# Nanobody designs against a GntR family regulator

The target is a GntR family transcriptional regulator from Micrococcales.

Target sequence: MSTQISVDLEAATAPYEQIRSQIAALINLGELAPGNRLPTVRALATDLGVAAGTVARAYKELEAEGLISSRRRAGTVVSERPGSADT

Starting nanobody, numbered sequentially along the chain: QVQLVESGGGLVQAEGSLRLSCLVSGDAARYNNMGWYRQAPGKQREFVARILPGGTTYYADSVRGRFTISKDNSKKTLYLQMGSLQPEDTAVYYCRLDSLLSYWGQGTQVTVSS

Modelled complex:
């Protein structure tokens, strides 16, 4: 199963929010499974044609929502318990 | 960035066996879905097999029972063991890794002669 997102630099929605919302949707639909590793910030930024800081902000917000987590060995991965309101 | 390098293709007789390898940069094979696809001359690239990080496997109907996908995370290698090969299995075989981005290898030619 293939996973894709895109950014429209001319849209009213900020690029980081476009990235955040699309990744969140893929996680919630099960297209990105718990334990799956996301690309590095640099790799995704290069592919989308945006600044690395834009992707980093999206990842930080997804982590704050509990949808992804940083792990020493694994990098950034989809959380095992997505969507938890409180931890 | 993920790099994938296939090897192990070649010419083999019908009913023969062949083992394809895909060297995966870093530890990406441990954490992402991986798979094999193939493209025969004049046809679209088609799914062959997939393995999830947890080890669950999926196969196209045309290869089920004859092909086995596996991986060795310590060697950073994805495998496709192909048995009972037939001329219709002739194709370029591609290694694929699925993350938020999809990564492809360069492909390795498999030719099955009668």
């Amino acid at each position: 199963m293939s996973t894709q997102i895109s950014v429209d630099l001319e849209a009213a929605t900020a690029p980081y929010e476009q990235i955040r919302s699309q990744i969140a949707a893929l996680i919630n639909l099960g297209e990105l499974a718990p334990g799956n590793r996301l690309p590095t910030v640099r790799a995704l930024a290069t592919d989308l044609g945006v600044a690395a800081g834009t992707v980093a902000r999206a990842y930080k917000e997804l982590e704050a929502e509990g949808l992804i987590s940083s792990r020493r060995r694994a990098g950034t991965v989809v959380s095992e318990r997505p969507g938890s309101a409180d931890t | 960035q993920v790099q994938l390098v296939e090897s192990g293709g070649g010419l083999v007789q019908a009913e023969g066996s062949l083992r394809l390898s895909c060297l995966v940069s870093g530890d990406a094979a441990r954490y992402n879905n991986m798979g094999w696809y193939r493209q025969a001359p004049g046809k679209q690239r088609e799914f062959v097999a997939r393995i999830l990080p947890g080890g669950t496997t999926y196969y196209a109907d045309s290869v089920r029972g004859r092909f086995t996908i596996s991986k060795d995370n310590s060697k950073k290698t994805l495998y496709l063991q192909m048995g009972s090969l037939q001329p219709e299995d002739t194709a370029v075989y591609y290694c694929r890794l699925d993350s938020l981005l999809s990564y492809w290898g360069q492909g390795t030619q498999v030719t099955v002669s009668s």

Nothing here has been measured: every structure and every effect on binding is a model's prediction.

## CDR3 and the neighbouring loops

With Ser99→Gly, the binder is predicted to hold the target less firmly than the starting sequence does. The binder's Ser99 hydrogen-bonds to the backbone of target Arg37, whereas the glycine variant has no reliable pose. Glycine removes the hydroxyl and loosens the backbone, and either could unsettle CDR3. The start remains the parent sequence, the best design so far and the basis for the next.

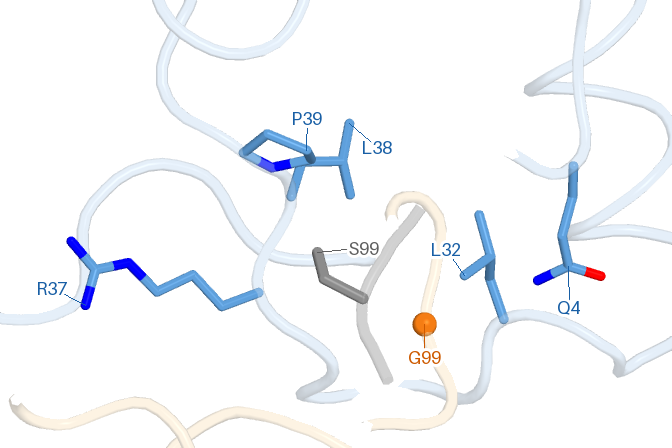
Ser99→Gly near target Arg37 and Pro39, with the old side chain gray, the new one orange and target residues blue. Each close-up shows one of several predicted models, with close polar atoms joined by dashes; the text counts only contacts that most of the models share.

Predicted binding by the Leu52→Tyr/Thr56→Asn/Ser102→Ile variant surpasses that of the parent sequence. Binder positions 52 and 56 make no lasting target contact before or after, and Ile102 only grazes target Ser2, as the serine did. Elsewhere, the binder's Tyr31 gains a backbone hydrogen bond to target Asn36. These contacts do not reveal which mutation helps, and all three are carried forward.

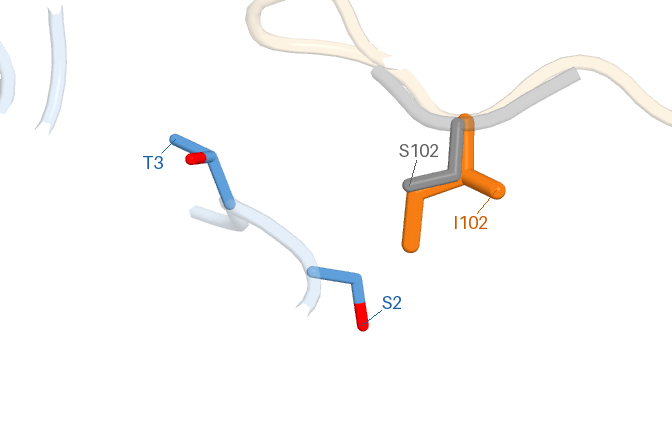
Ser102→Ile beside target Ser2 and Thr3.

The Tyr103→Phe variant seems, in the model, to bind less strongly than the parent sequence. The binder's Tyr103 makes only glancing contact with target Pro39 and Ala43, yet without its hydroxyl the complex cannot be placed with confidence. Such light contacts do not explain the loss. Tyr103 stays.

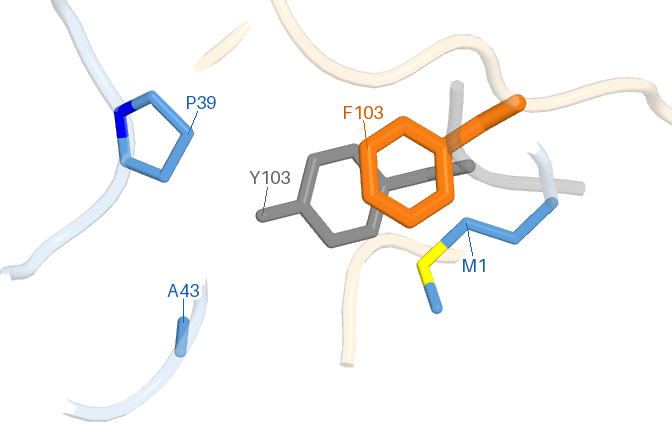
Tyr103→Phe with target Met1, Pro39 and Ala43.

With Tyr31→Trp/Ile102→Gln, the binder is expected to grip the target less firmly than the parent sequence. In CDR1, Tyr31 lies against target Arg37 and Ala74 and makes its backbone bond to Asn36, while the binder's Ile102 brushes target Ser2. The variant's pose is uncertain. The larger indole may fit poorly, or glutamine may suit CDR3 less well; neither mutation is kept.

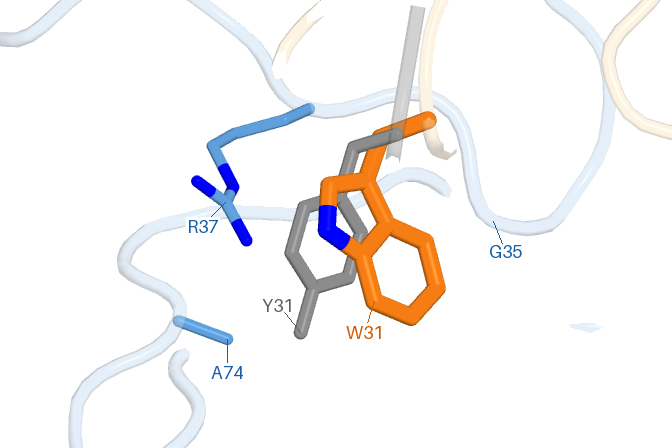
Tyr31→Trp with target Gly35, Arg37 and Ala74.

## CDR3 and the target's N-terminal segment

Computed binding by the Leu101→Tyr variant far surpasses that of the parent sequence. The binder's Leu101 rested against target Pro39, Ala43, Leu44 and Asp47. Tyrosine keeps Pro39, reaches Met1 and Thr3, and hydrogen-bonds to Asp47. It plausibly suits this mixed surface because its ring covers nonpolar atoms while its hydroxyl can donate to a carboxylate, which leucine cannot do.

The pose also shifts. The binder's Asn33 gains hydrogen bonds to target Asn36 and the Glu31 backbone, and its Tyr52 settles against target Ala33. In exchange, binder Asn32 and Ser99 give up their bonds to the target's Arg37 backbone, and binder Tyr31 loses its bond to target Asn36. The gain may therefore reflect the whole rearrangement. This design becomes the parent sequence.

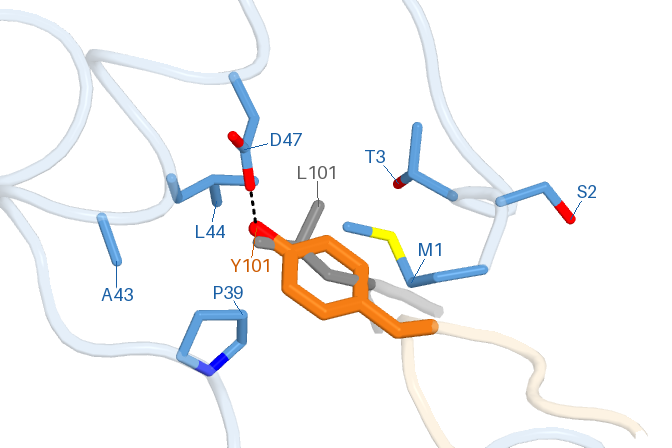
Leu101→Tyr among target Met1, Thr3, Pro39, Leu44 and Asp47.

The Asp98→Ser/Ser99→Tyr/Leu100→Ser variant appears, by prediction, to bind far less strongly than the parent sequence. In the shifted pose, binder Ser99 and Leu100 both make backbone hydrogen bonds to target Gln4, and Ser99 sits against target Asn36. Leu100 nestles among the target's Ile5, Ile23, Leu32, Pro39 and Leu44, while binder Asp98 is only at the margin. No dependable pose emerges for the variant. A small polar serine would leave that hydrophobic patch poorly filled, although the other mutations may contribute.

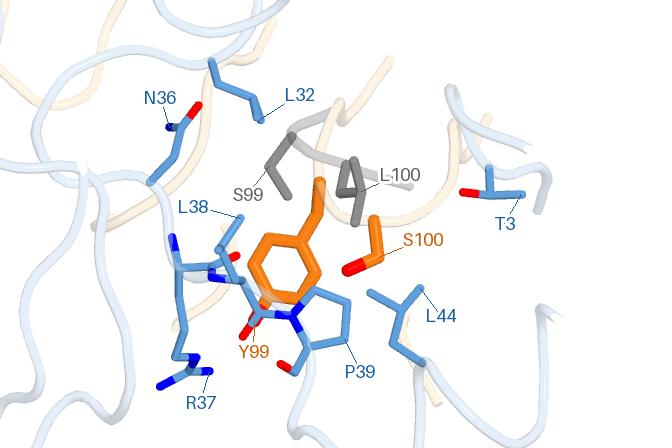
Leu100→Ser and Ser99→Tyr, with the variant laid onto the parent's pose, near target Leu32, Asn36, Pro39 and Leu44.

With Tyr101→Arg, the binder is predicted to hold the target far less firmly than the parent sequence. Arginine could in principle pair with target Asp47, but the model finds no convincing arrangement. A flexible, charged chain is probably a poor substitute for the ring that lies against target Met1, Thr3 and Pro39.

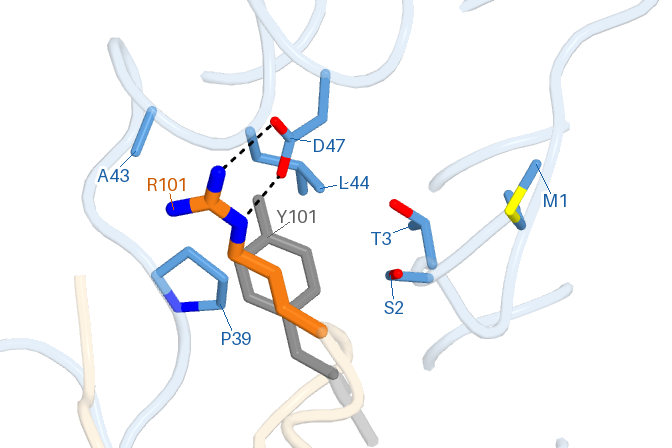
Tyr101→Arg with target Met1, Thr3, Pro39 and Asp47.

Modelled binding by the Tyr52→Gly/Ile102→Asp/Tyr103→Ser variant trails far behind that of the parent sequence. Binder Tyr52 covers target Ala33, and binder Tyr103 covers target Met1. The binder's Ile102 now pairs backbone to backbone with target Ser2 and leans on Gln4. All three replacements remove nonpolar surface and the pose becomes unreliable, but their separate costs are unknown.

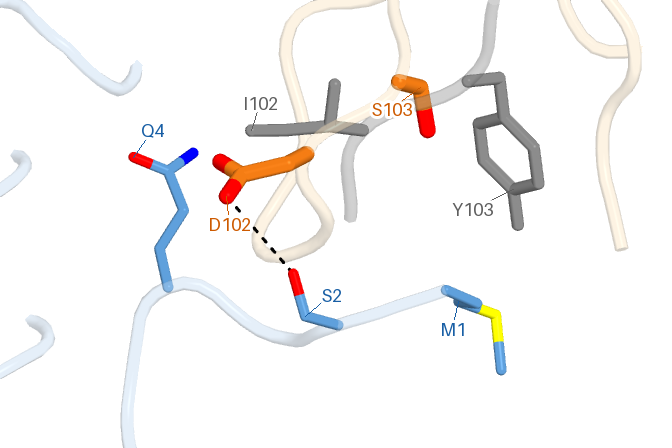
Ile102→Asp and Tyr103→Ser beside target Met1, Ser2 and Gln4.

The Ile102→Gln variant looks, in the model, to bind far less strongly than the parent sequence. Gln102 merely skims target Met1 and Ser2, without isoleucine's backbone pairing to Ser2 or its contact with Gln4. Binder Asn33 also loses its bond to target Glu31, and binder Leu100 loses touch with target Ile23. A side chain can thus matter to a backbone bond: β-branched isoleucine favors an extended conformation, which may keep CDR3 aligned with the target's N-terminal segment.

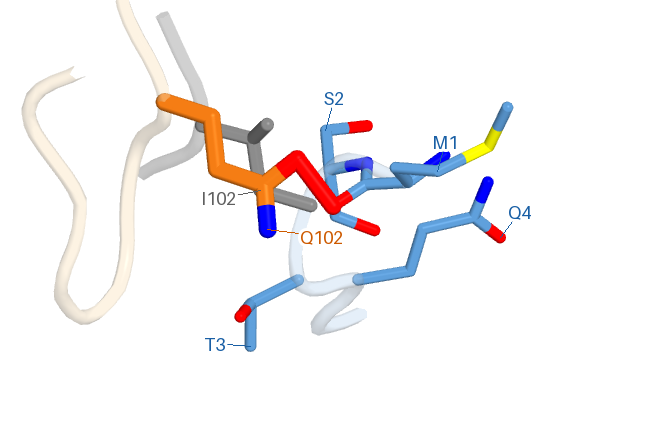
Ile102→Gln along target Met1, Ser2, Thr3 and Gln4.

With Asp98→Tyr/Tyr101→Leu/Ile102→Ser, the binder's expected hold is far weaker than that of the parent sequence. Binder Asp98 only brushes target Glu31 and Asn36, and the other two mutations restore starting residues. The variant cannot be confidently positioned. Losing both the tyrosine's bond to target Asp47 and the isoleucine beside target Gln4 is a likely cause, though the bulk added at position 98 may matter too.

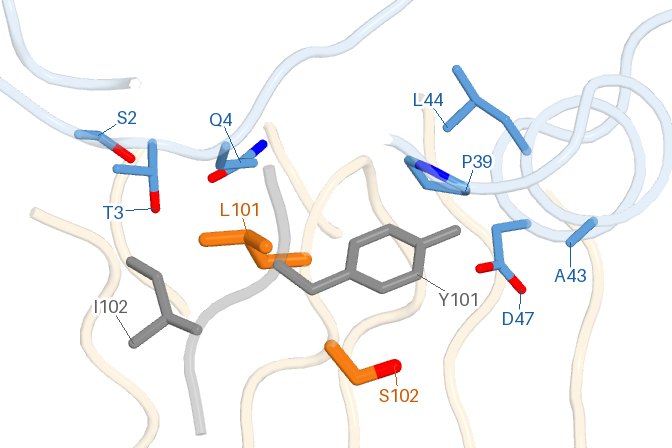
Tyr101→Leu and Ile102→Ser near target Ser2, Gln4, Pro39 and Asp47.

Predicted binding by the Tyr101→Ser variant falls far short of that of the parent sequence. Serine keeps a hydroxyl, but no stable placement is found. It is probably too short to span the space between target Met1, Pro39 and Asp47 as tyrosine does.

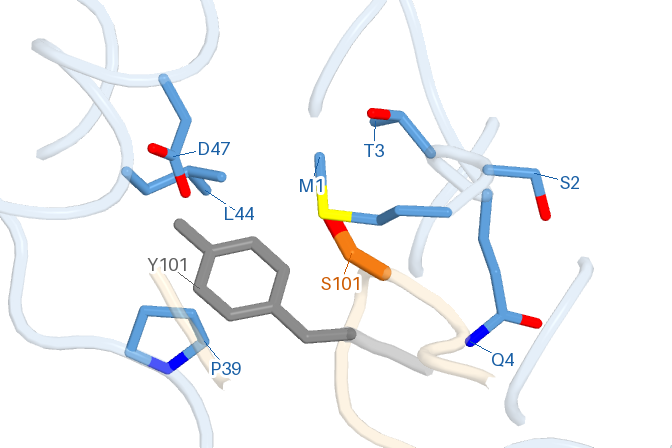
Tyr101→Ser with target Met1, Thr3, Pro39 and Asp47.

It seems from the prediction that the Tyr52→Trp/Ser99→Ala/Tyr101→Phe variant binds far less strongly than the parent sequence. Its pose is unresolved. Phenylalanine keeps the ring but cannot hydrogen-bond to target Asp47, alanine removes a hydroxyl beside target Asn36, and tryptophan adds bulk at target Ala33. The result fits a role for the binder's Tyr101 hydroxyl without isolating it. The parent sequence is still the one that introduced Tyr101.

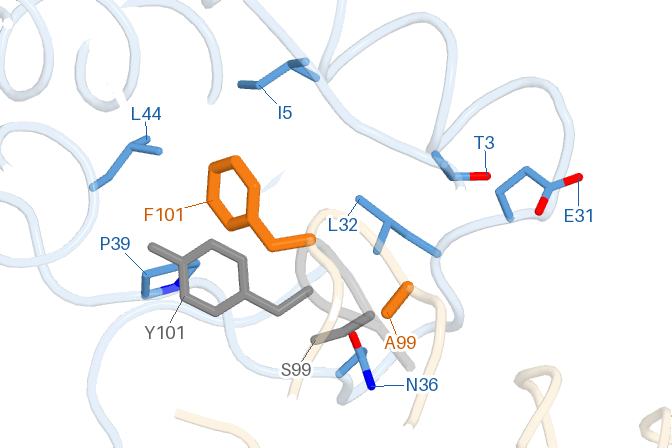
Tyr101→Phe and Ser99→Ala near target Thr3, Asn36, Pro39 and Leu44.

## CDR1, CDR2 and the CDR3 flank

With Tyr31→Arg/Tyr52→Arg/Pro53→Gln, the binder is computed to hold the target less firmly than the parent sequence. Binder Arg52 trades the contact with target Ala33 for salt bridges to Glu31 and Asp86. Binder Gln53 hydrogen-bonds to the target's Pro34 backbone, where proline had rested on Gly35. However, binder Arg31 gives up the backbone pairing with target Arg37 and puts a positive charge next to it.

Binder Arg50 also forms a salt bridge with target Glu31, but binder Asp98 comes close to that same negative charge, and Asn33, Ser99 and Leu100 each lose a target contact. The new salt bridges apparently do not repay the repulsion and lost contacts, so the parent sequence stands.

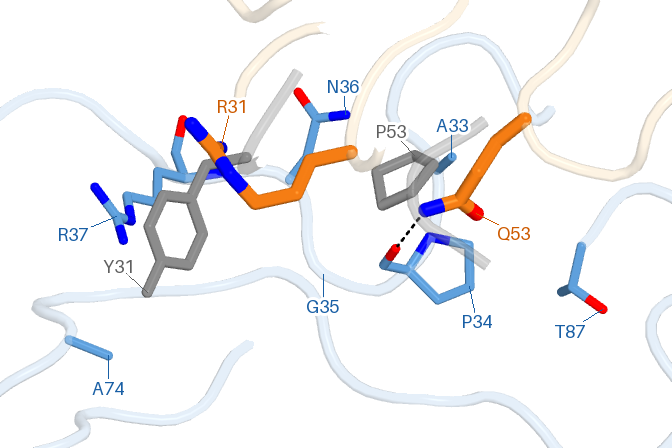
Tyr31→Arg and Pro53→Gln along target Ala33, Pro34, Gly35, Asn36 and Arg37.

Modelled binding by the Ala28→Asp/Ala29→Ile variant exceeds that of the parent sequence. Neither CDR1 alanine made a persistent target contact. Asp28 now lightly touches target Arg37, Ile29 makes no lasting contact, and binder Leu100 slips away from target Ile23. Extra negative charge near the arginine may help, as might a change in loop shape, but the contacts leave this open. Both mutations join the parent sequence.

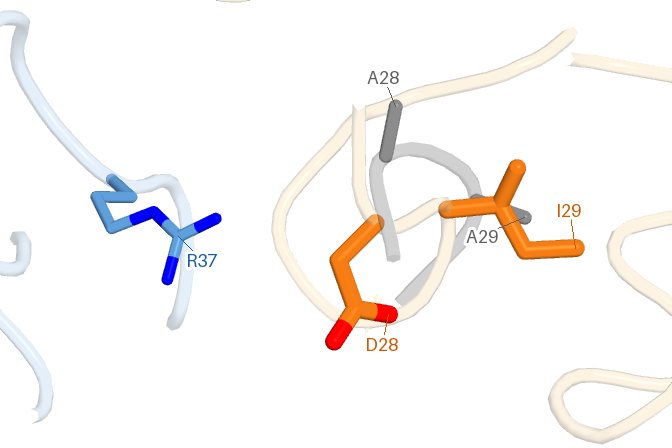
Ala28→Asp and Ala29→Ile with target Arg37.

The Tyr101→Asp/Tyr103→Arg variant appears, in the model, to bind far less strongly than the parent sequence. Binder Tyr101, which now also reaches target Leu44, and Tyr103 both lie against target Met1. With charged residues in their place, no trustworthy pose is found. Asp101 would be expected to repel target Asp47, and neither replacement offers a ring to the methionine.

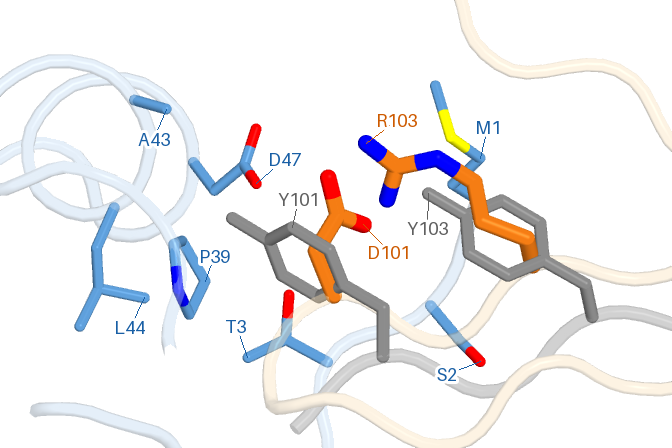
Tyr101→Asp and Tyr103→Arg near target Met1, Pro39, Leu44 and Asp47.

With Asp27→Tyr/Arg30→Asn/Pro53→Trp, the binder's predicted grip is far weaker than that of the parent sequence. Binder Asp27's salt bridge to target Arg37 gives way to a hydrogen bond from Tyr27 to that residue's backbone. Binder Asn30 loses the arginine's faint touch on target Gly35, and binder Trp53 lies against target Ala33 and Pro34. The binder's Tyr31 moves from target Arg37 toward Gly35 and Asn36, and its Asn33 switches from the target's Glu31 backbone to Gly30. The weakened hold on Arg37 may explain much of the loss.

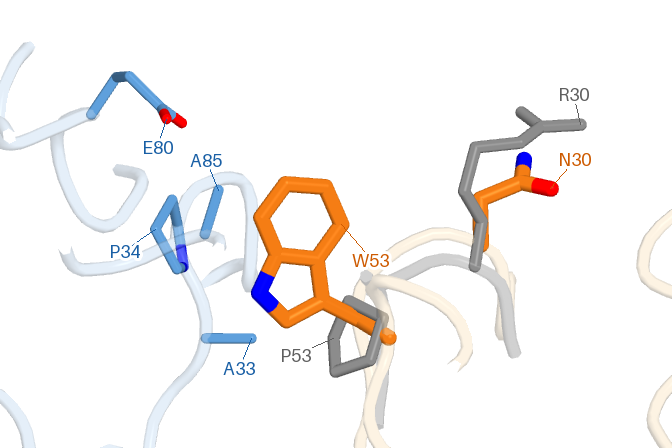
Pro53→Trp and Arg30→Asn, with the parent laid onto the new pose, near target Ala33 and Pro34.

Computed binding by the Asn32→Leu/Tyr103→Val variant lags far behind that of the parent sequence. Binder Leu32 loses the asparagine's slight contact with target Asn36, while binder Val103 still meets target Met1. Binder Leu100 regains target Ile23, and binder Tyr101 shifts its packing from target Leu44 to Asp47. These modest changes do not account for so large a drop.

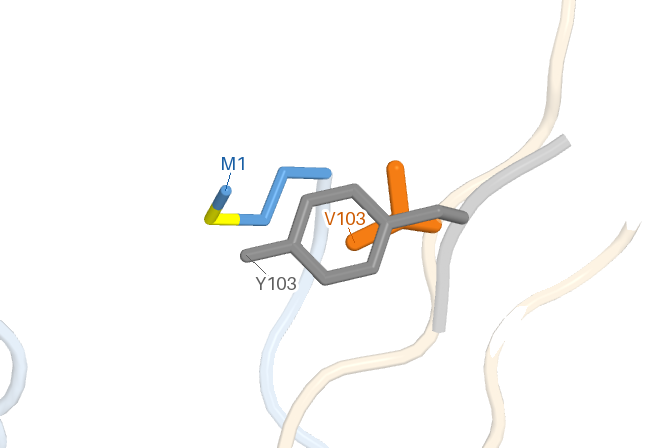
Tyr103→Val beside target Met1.

By prediction, the Asp28→Ala/Tyr52→Leu/Pro53→Ala variant seems to bind far less strongly than the parent sequence. Binder Ala28 no longer reaches target Arg37, Leu52 leaves target Ala33, and Ala53 only grazes Ala33 in place of proline's contact with Gly35. Binder Tyr31 and Asn32 gain bonds to target Asn36, but Tyr31 lets go of target Arg37 and binder Asn33 loses target Glu31. The smaller side chains may let both loops slide out of register.

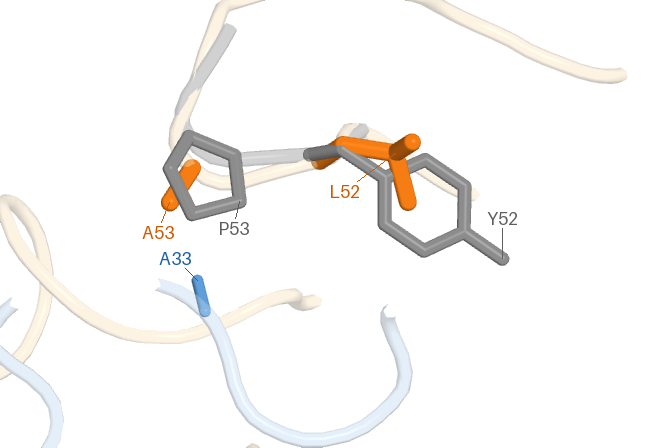
Pro53→Ala and Tyr52→Leu, with the parent laid onto the new pose, beside target Ala33.

## What this target wants from a binder

The best design overall carries Ala28→Asp/Ala29→Ile/Leu52→Tyr/Thr56→Asn/Leu101→Tyr/Ser102→Ile. Its interface is modelled with confidence, and its predicted binding is far stronger than that of the start.

Final sequence: QVQLVESGGGLVQAEGSLRLSCLVSGDDIRYNNMGWYRQAPGKQREFVARIYPGGNTYYADSVRGRFTISKDNSKKTLYLQMGSLQPEDTAVYYCRLDSLYIYWGQGTQVTVSS

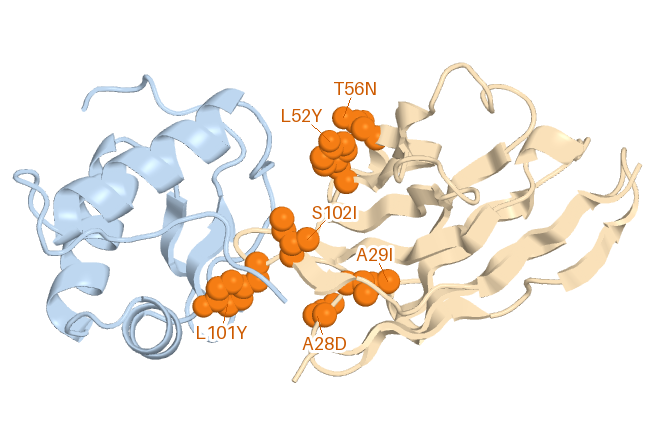
The whole final complex, with the target pale blue, the binder pale orange and side chains that differ from the start as orange spheres.

The predictions favor a CDR3 that runs along the target's N-terminal segment, with binder residues 99, 100 and 102 making backbone hydrogen bonds to target Gln4 and Ser2. Single mutations give the clearest evidence at two binder positions. Position 101 favors tyrosine over leucine, arginine or serine, apparently for a ring that spans target Met1, Thr3, Pro39 and Leu44 and a hydroxyl that reaches Asp47. Position 102 favors β-branched isoleucine over glutamine. Around them, the best design keeps a small Ser99 by target Asn36, a hydrophobic Leu100 against target Ile5, Pro39 and Leu44, and an aromatic Tyr103 on target Met1.

In CDR1 and CDR2, the evidence comes from combined mutations and is less certain. The predictions favor acidic residues and Tyr31 around target Arg37, with binder Asp27 supplying the salt bridge. The favored pose also has binder Asn33 bonding to target Glu31 and Asn36, and binder Tyr52 and Pro53 covering target Ala33 and Gly35.

The predictions disfavor small or charged replacements across binder positions 100 to 103, positive charge beside target Arg37, and new contacts that come at the cost of the backbone pairings.